# Designing a minibinder for an archaeal acetyltransferase

The target was an archaeal ribosomal-protein-alanine acetyltransferase, a member of an enzyme family that transfers acetyl groups to protein amino termini. Its binding site spanned helices, strands and loops, and mixed nonpolar surfaces with charged side chains.

Target sequence: MSRLVRIRPFELDDSREILEIEEAVFHEPNPLLYAMIESRPMEGFIVAEEGGEVVGYLLGALYMDEARILLLAVKEGYRRRGIGSMLVKEYVDSVRGRASMVRLEVRASNLAAQTFYFKQGFKFLGMVSNYYRNGDNAYIMVKPMENMTLLL

The starting binder, 83 residues long, met this site with two helices and an extended C-terminal tail.

Starting sequence: MESERRLRLVKKVVDYLNDNIEVELDEDEKIIRLIDPDGERYEFPLDGVSDAELLYDVIFFVLDRRALGGGKPKDDRSHVAVD

Computed backbone of the complex, before any changes:
Amino acid sequence: MSRLVRIRPFELDDSREILEIEEAVFHEPNPLLYAMIESRPMEGFIVAEEGGEVVGYLLGALYMDEARILLLAVKEGYRRRGIGSMLVKEYVDSVRGRASMVRLEVRASNLAAQTFYFKQGFKFLGMVSNYYRNGDNAYIMVKPMENMTLLL
Amino acid sequence: MESERRLRLVKKVVDYLNDNIEVELDEDEKIIRLIDPDGERYEFPLDGVSDAELLYDVIFFVLDRRALGGGKPKDDRSHVAVD
């Protein structure tokens, strides 16, 4: 049977499945995700679906010429199949022509996420010390959308 | 009440993203006010904006202040199992 993954906008009926993706790891829903679901955002909230099941999501925001990826998650059991890459590609494409860059922050100790975003064309821009409650630093990563040159 | 519901949404976002910012509702002026540790006040109008527009404005404001060494997120869940 086909296992095609479809990337599409968030719909209210997706809410429970989305909240459960992170709840399996953290024992409670992500509070930011909770608030954004209630706000019914018009764009920047997309899901990955396989066979009628929500298997991943991305929450992004655009302000002026800066887009940010705020949340990205892929359901356990569906990882390492390129679903995260599909979500990022769709979001980046959706802001092309409106954003000069896509920006995000990742925990300095989260090497898997850093490696993943490097493969998507994101580069390190900088670091913010003591960014998280446990004292961990954040790396700021950016993907330039056109004519922006990041010196290495 | 609509203003109180919006206050609750903004409080959830702010408390999650930056624990040094206080959030107030001014019902007479139809604004939500964010107050940083230095006592500076920033106002977000409630009329003429959707819930999503309000929350995006607040999110970008709060994240910029985190970069300046302000408050810290409650939990880092932003990039879980991304590949």

All structures and outcomes here were computed, with no affinity measurements behind them. Each trial made substitutions in the reference, the best design up to that point, and was compared with it.

## The first helix and its neighbors

Trial 1 put lysine in place of Val13, asparagine in place of Asp19 and glutamate in place of Asp57. The variant scored far below the reference and could not be placed reliably on the target. Val13, in the first helix, had rested against target Leu32; Asp19, in a loop, had formed a salt bridge with target Arg133; and Asp57, in the second helix, had grazed target Tyr63. A charge beside leucine or the loss of an ion pair could have been costly, but the effects were not separable.

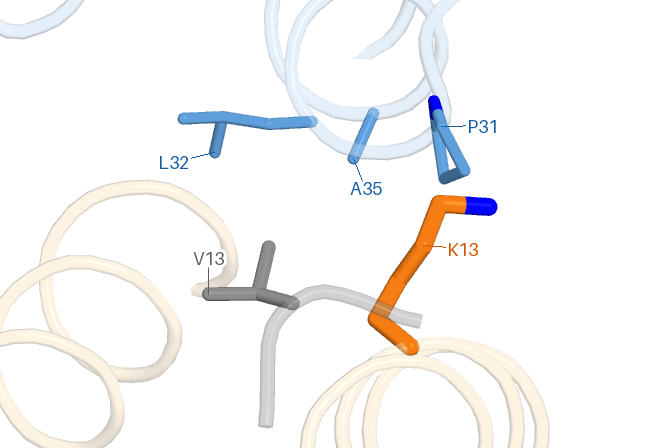
Lysine in place of Val13 near target Pro31, Leu32 and Ala35, with the variant laid onto the earlier pose (old side chain gray, new orange, target blue). Here and below, any dashes link polar atoms that lie close in one sampled model; the text counts only contacts that most of the models share.

Trial 2, with phenylalanine in place of Tyr16, scored level with the reference and was not kept. Both rings lay against target Pro31 and Leu32, suggesting that the hydroxyl added little to this nonpolar contact.

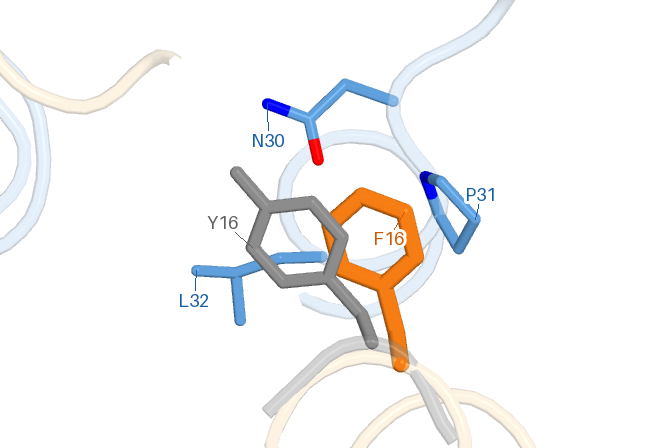
Phenylalanine in place of Tyr16, beside target Asn30, Pro31 and Leu32.

## The middle of the tail

Trial 3 combined phenylalanine in place of Asp19, lysine in place of Arg77 and serine in place of Ala81. Predicted binding was essentially unchanged, and the reference stayed. Lys77 preserved arginine's contact with target Phe26 and salt bridge to target Glu28, but not its hydrogen bonds to the target backbone. Ser81 only brushed target Arg79, and Phe19 found no lasting partner. The Asp19 salt bridge thus appeared dispensable in this combination.

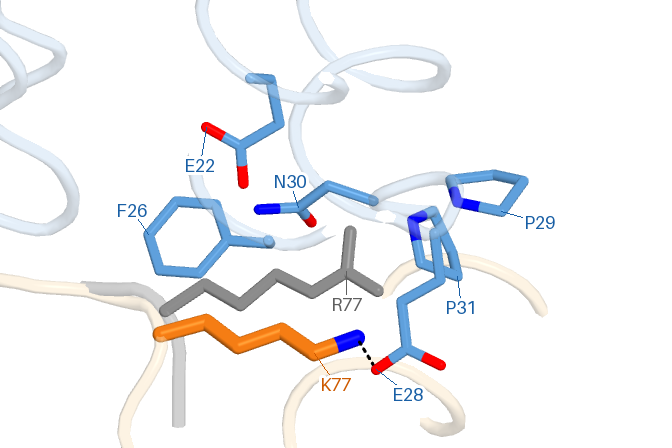
Lysine in place of Arg77, near target Phe26, Glu28, Pro29 and Asn30.

Trial 4 introduced asparagine in place of Leu63, glutamate in place of Asp76 and glutamate in place of Arg77. It was predicted to bind worse, and its pose was uncertain. Leu63, in the second helix, had leaned on target Arg68, while Asp76 had paired with target Arg107. The charge reversal at binder position 77 may have brought repulsion from target Glu28, although the other substitutions could also have contributed.

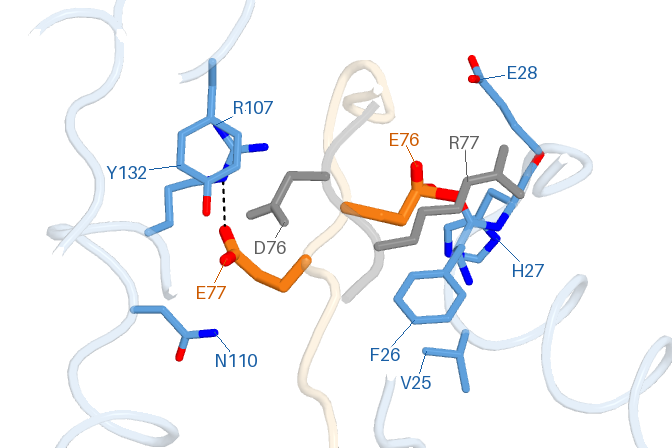
Glutamate in place of both Arg77 and Asp76, near target Phe26, Glu28, Arg107 and Tyr132.

Trial 5 used serine in place of Arg77 alone and scored about the same, leaving the reference standing. The salt bridge and hydrogen bonds disappeared, and serine made only glancing contact with target Phe26, Arg107 and Tyr132. Arginine's many interactions apparently gave little net benefit, perhaps because polar groups must give up water to form them.

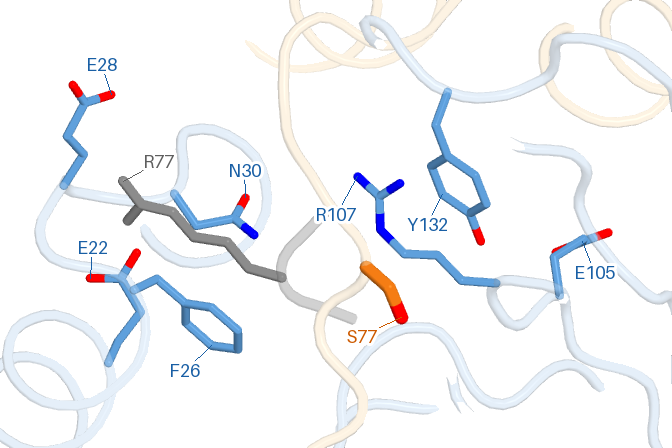
Serine in place of Arg77, near target Phe26, Glu28, Arg107 and Tyr132.

## The nonpolar faces of the helices

In trial 6, arginine in place of Ile59 and phenylalanine in place of Leu63 were predicted to weaken binding greatly. No dependable pose emerged. These second-helix residues had lain against target Leu70 and Arg68, respectively. Burying a charge beside leucine, crowding the interface with a ring, or both could account for the result.

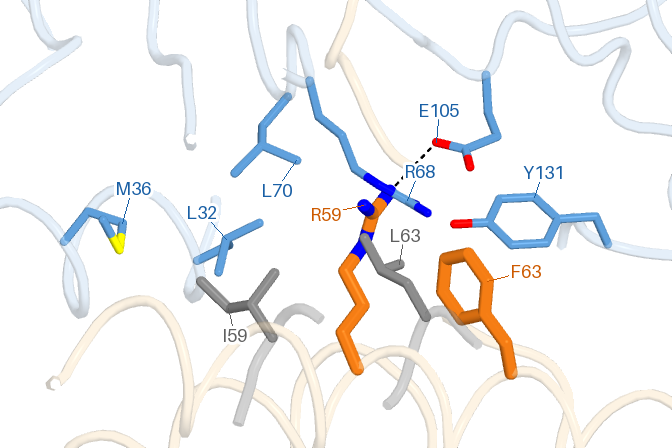
Arginine in place of Ile59 and phenylalanine in place of Leu63, near target Met36, Arg68 and Leu70.

Trial 7 placed leucine in place of Lys12 in the first helix. It was predicted to bind better and became the reference. Lysine had scarcely reached target Ala35, whereas leucine settled against both Ala35 and Tyr34 of the target. This lone substitution probably helped by covering a nonpolar patch with a side chain of matching character.

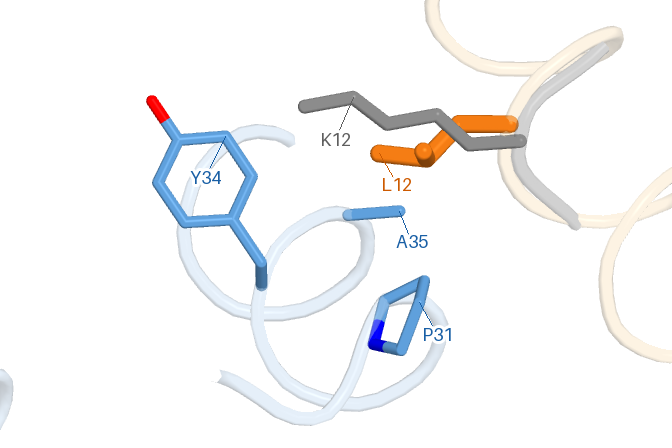
Leucine in place of Lys12, beside target Pro31, Tyr34 and Ala35.

## The tip of the tail

Trial 8 paired serine in place of Val80 with glutamine in place of Asp83. Expected affinity was little changed, and neither was retained. Ser80 lost valine's backbone hydrogen bonding with target Leu72 and only skimmed target Phe26, while residue 83 exchanged target Phe116 for target Arg80. New backbone bonding between binder Ala81 and target Val74 may have compensated.

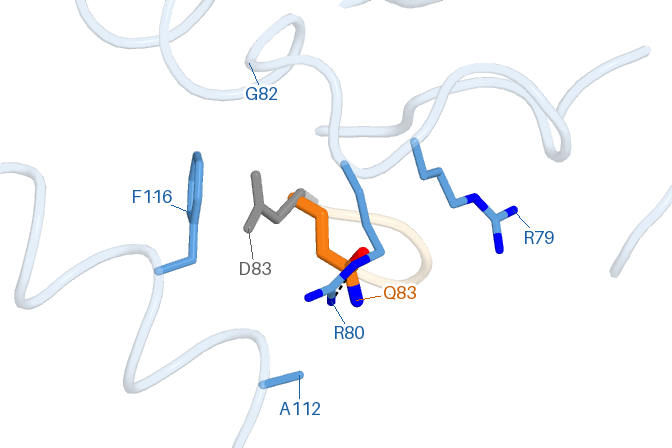
Glutamine in place of Asp83, near target Arg79, Arg80 and Phe116.

Trial 9 brought together proline in place of Asp57, glutamine in place of Val82 and glutamine in place of Asp83. The variant scored above the reference, and all three were carried forward. Pro57 made fuller contact with target Tyr63 than aspartate had, as might suit a nonpolar ring beside an aromatic one. Gln82 retained valine's contacts with target Leu72 and Phe116 but lost target Ala113, and Gln83 touched its neighbors only lightly. No substitution could be credited individually.

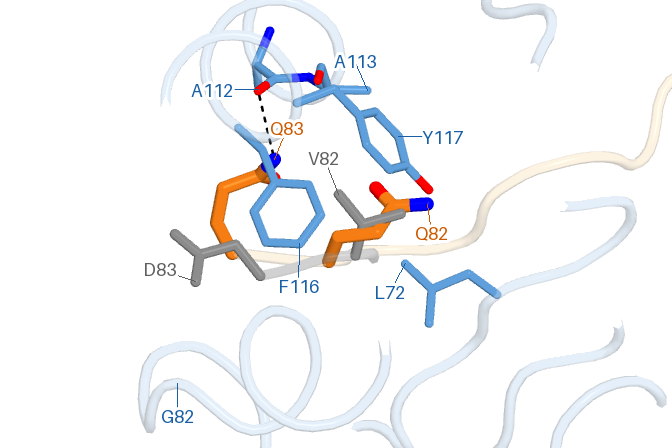
Glutamine in place of both Val82 and Asp83, near target Leu72, Ala113 and Phe116.

## The second helix and the tail's flanking contacts

Trial 10 had methionine in place of Phe60, phenylalanine in place of Lys72 and proline in place of Asp76. Together they were expected to reduce affinity. Met60 kept most of the ring's contacts, including target Leu62 and Tyr63, but lost target Glu66. Phe72 gave up lysine's hydrogen bonds to the backbone of target Asn130 and Tyr132, and Pro76 lost aspartate's interactions, including the salt bridge with target Arg107. Weaker polar anchoring of the tail was one plausible cause.

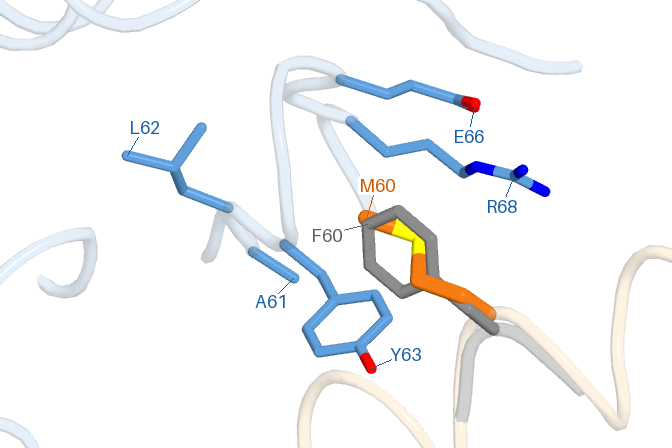
Methionine in place of Phe60, beside target Ala61, Leu62, Tyr63, Glu66 and Arg68.

Trial 11, with methionine in place of Val13 and tyrosine in place of Ala67, scored below the reference. Met13 reached target Met36 as well as Leu32. Tyr67 turned alanine's faint contacts with target Arg103, Val128 and Tyr131 into close ones and hydrogen-bonded to target Glu105. Binder Arg66 lost its hydrogen bond to the backbone of target Tyr131, but the contacts did not clearly explain the decline. More contact had not meant better predicted binding.

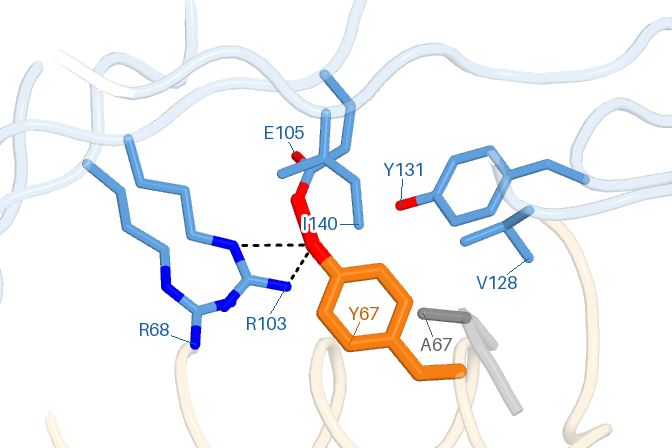
Tyrosine in place of Ala67, among target Arg103, Glu105, Val128, Tyr131 and Ile140.

In trial 12, serine in place of Met1 and serine in place of Val80 were predicted to strengthen binding, and the pair entered the reference. Neither residue at position 1 engaged the target consistently. Ser80 again surrendered backbone bonding with target Leu72, lying loosely near target Phe26 and Asn110. Elsewhere, binder Tyr56 gained target Met42 and binder Ala67 gained target Val128, while binder Asp76 lost its salt bridge. The cause was unclear, especially as Ser80 had brought no gain with a different partner in trial 8.

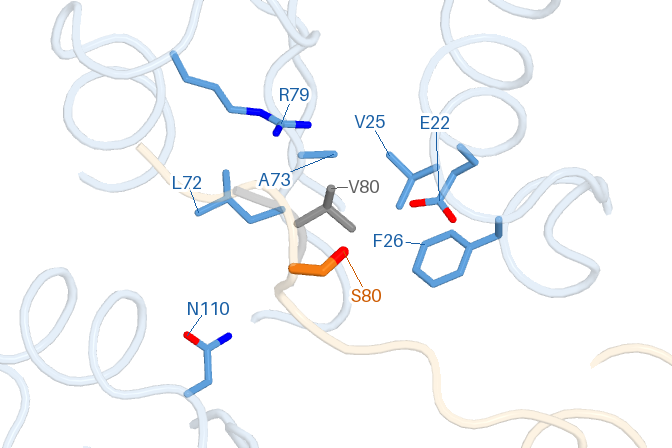
Serine in place of Val80, near target Phe26, Leu72, Ala73 and Asn110.

## The target's strands and the Arg133 loop

Trial 13 put aspartate in place of Tyr56 and was predicted to bind worse. Tyrosine had reached from the second helix to target Met42, Ala61 and Leu62; aspartate met only Ala61. Binder Ile59 also lost target Met36. A short, charged side chain was probably a poor replacement for a ring on this largely nonpolar surface.

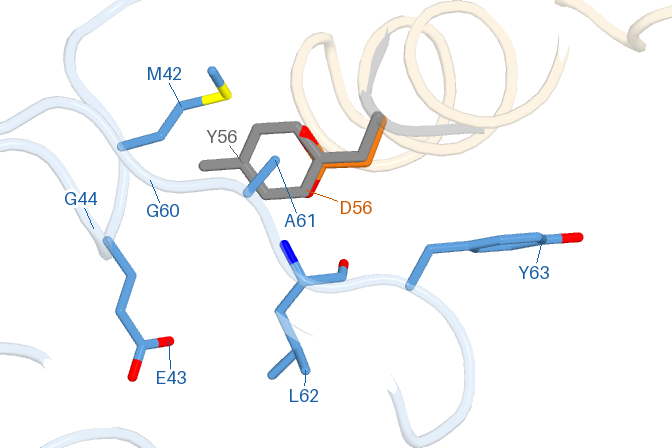
Aspartate in place of Tyr56, near target Met42, Ala61 and Leu62.

Trial 14 combined phenylalanine in place of Tyr16, glutamine in place of Ala52 and alanine in place of Lys74. It scored below the reference. Phe16 lost target Asn30, while Gln52 kept target Met42 and added a hydrogen bond to the backbone of target Glu43. Ala74 preserved the backbone hydrogen bond to target Arg133, although binder Pro73 no longer nestled against that arginine. These modest shifts identified no single cause.

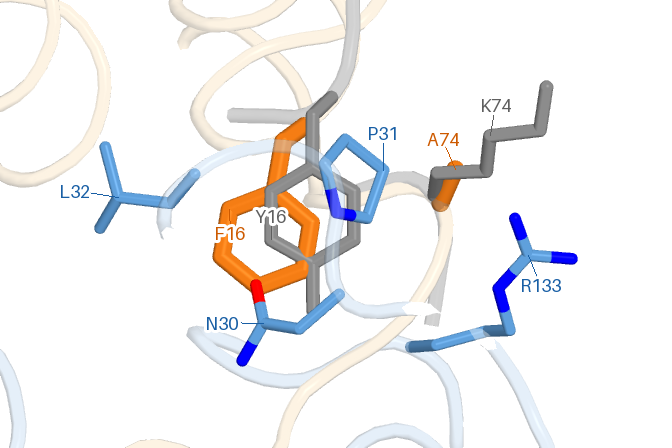
Phenylalanine in place of Tyr16 and alanine in place of Lys74, with target Pro31, Leu32 and Arg133.

Trial 15 introduced glutamate in place of Tyr56, phenylalanine in place of Asp64 and proline in place of Lys72. The combination was expected to reduce affinity sharply. Glu56 retained tyrosine's neighbors and hydrogen-bonded to the backbone of target Leu62, but again put an acid on a nonpolar surface. Phe64 forfeited the salt bridge with target Arg68, and Pro72 lost lysine's hydrogen bonds to the target backbone. Any of these could have contributed.

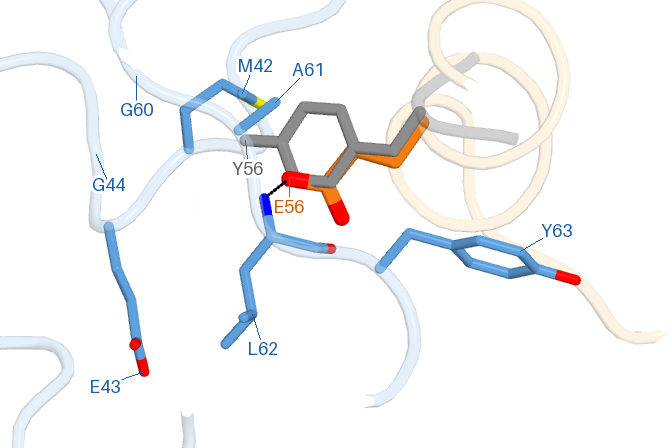
Glutamate in place of Tyr56, near target Met42, Ala61 and Leu62.

Trial 16, with alanine in place of Lys74 alone, scored far below the reference. The backbone hydrogen bond to target Arg133 survived, so the local contact did not explain the loss. Farther away, binder Asp19 lost target Arg133, Ile59 lost target Met36, and Arg66 lost its hydrogen bond to target Tyr131. Lysine may have helped position the tail, although the decline had been milder when this substitution was accompanied by others in trial 14.

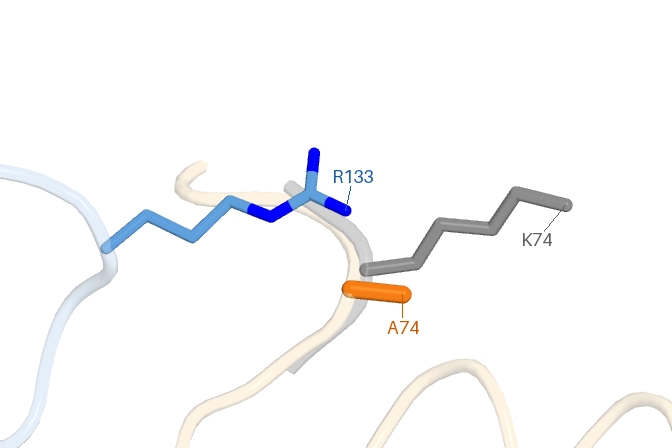
Alanine in place of Lys74, beside target Arg133.

## The whole interface

The best design came from trial 12 and carried Ser1, Leu12, Pro57, Ser80, Gln82 and Gln83. It scored far above the starting binder, and its interface was predicted with confidence.

Final sequence: SESERRLRLVKLVVDYLNDNIEVELDEDEKIIRLIDPDGERYEFPLDGVSDAELLYPVIFFVLDRRALGGGKPKDDRSHSAQQ

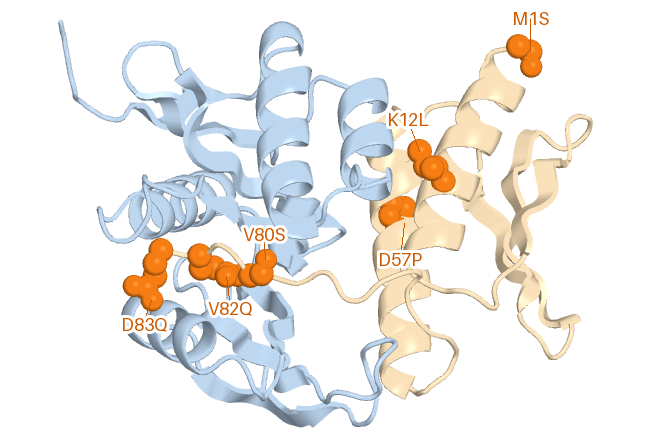
The final complex, with the target pale blue, the binder pale orange and side chains that differ from the start as orange spheres.

The predictions favored nonpolar side chains along both binder helices. Single substitutions supported leucine at position 12, over target Ala35, and tyrosine at 56, over target Met42, Ala61 and Leu62. Either aromatic ring tested served at 16. Val13, Pro57, Ile59 and Phe60 completed this surface, although they were changed only in combinations.

Polar contacts bordered it. The predictions favored keeping binder Lys74 beside target Arg133 and, less directly, Asp64 opposite target Arg68 and Lys72 and Asp76 along the same loop as Arg133. Binder position 77 tolerated serine, and the tail's tip accepted small or polar residues at 80 and glutamines at 82 and 83. The changes to avoid were an acid at 56 and alanine at 74, with combined substitutions also cautioning against charge at 13 or 59, an acid at 77, and extra bulk at 13, 63 or 67.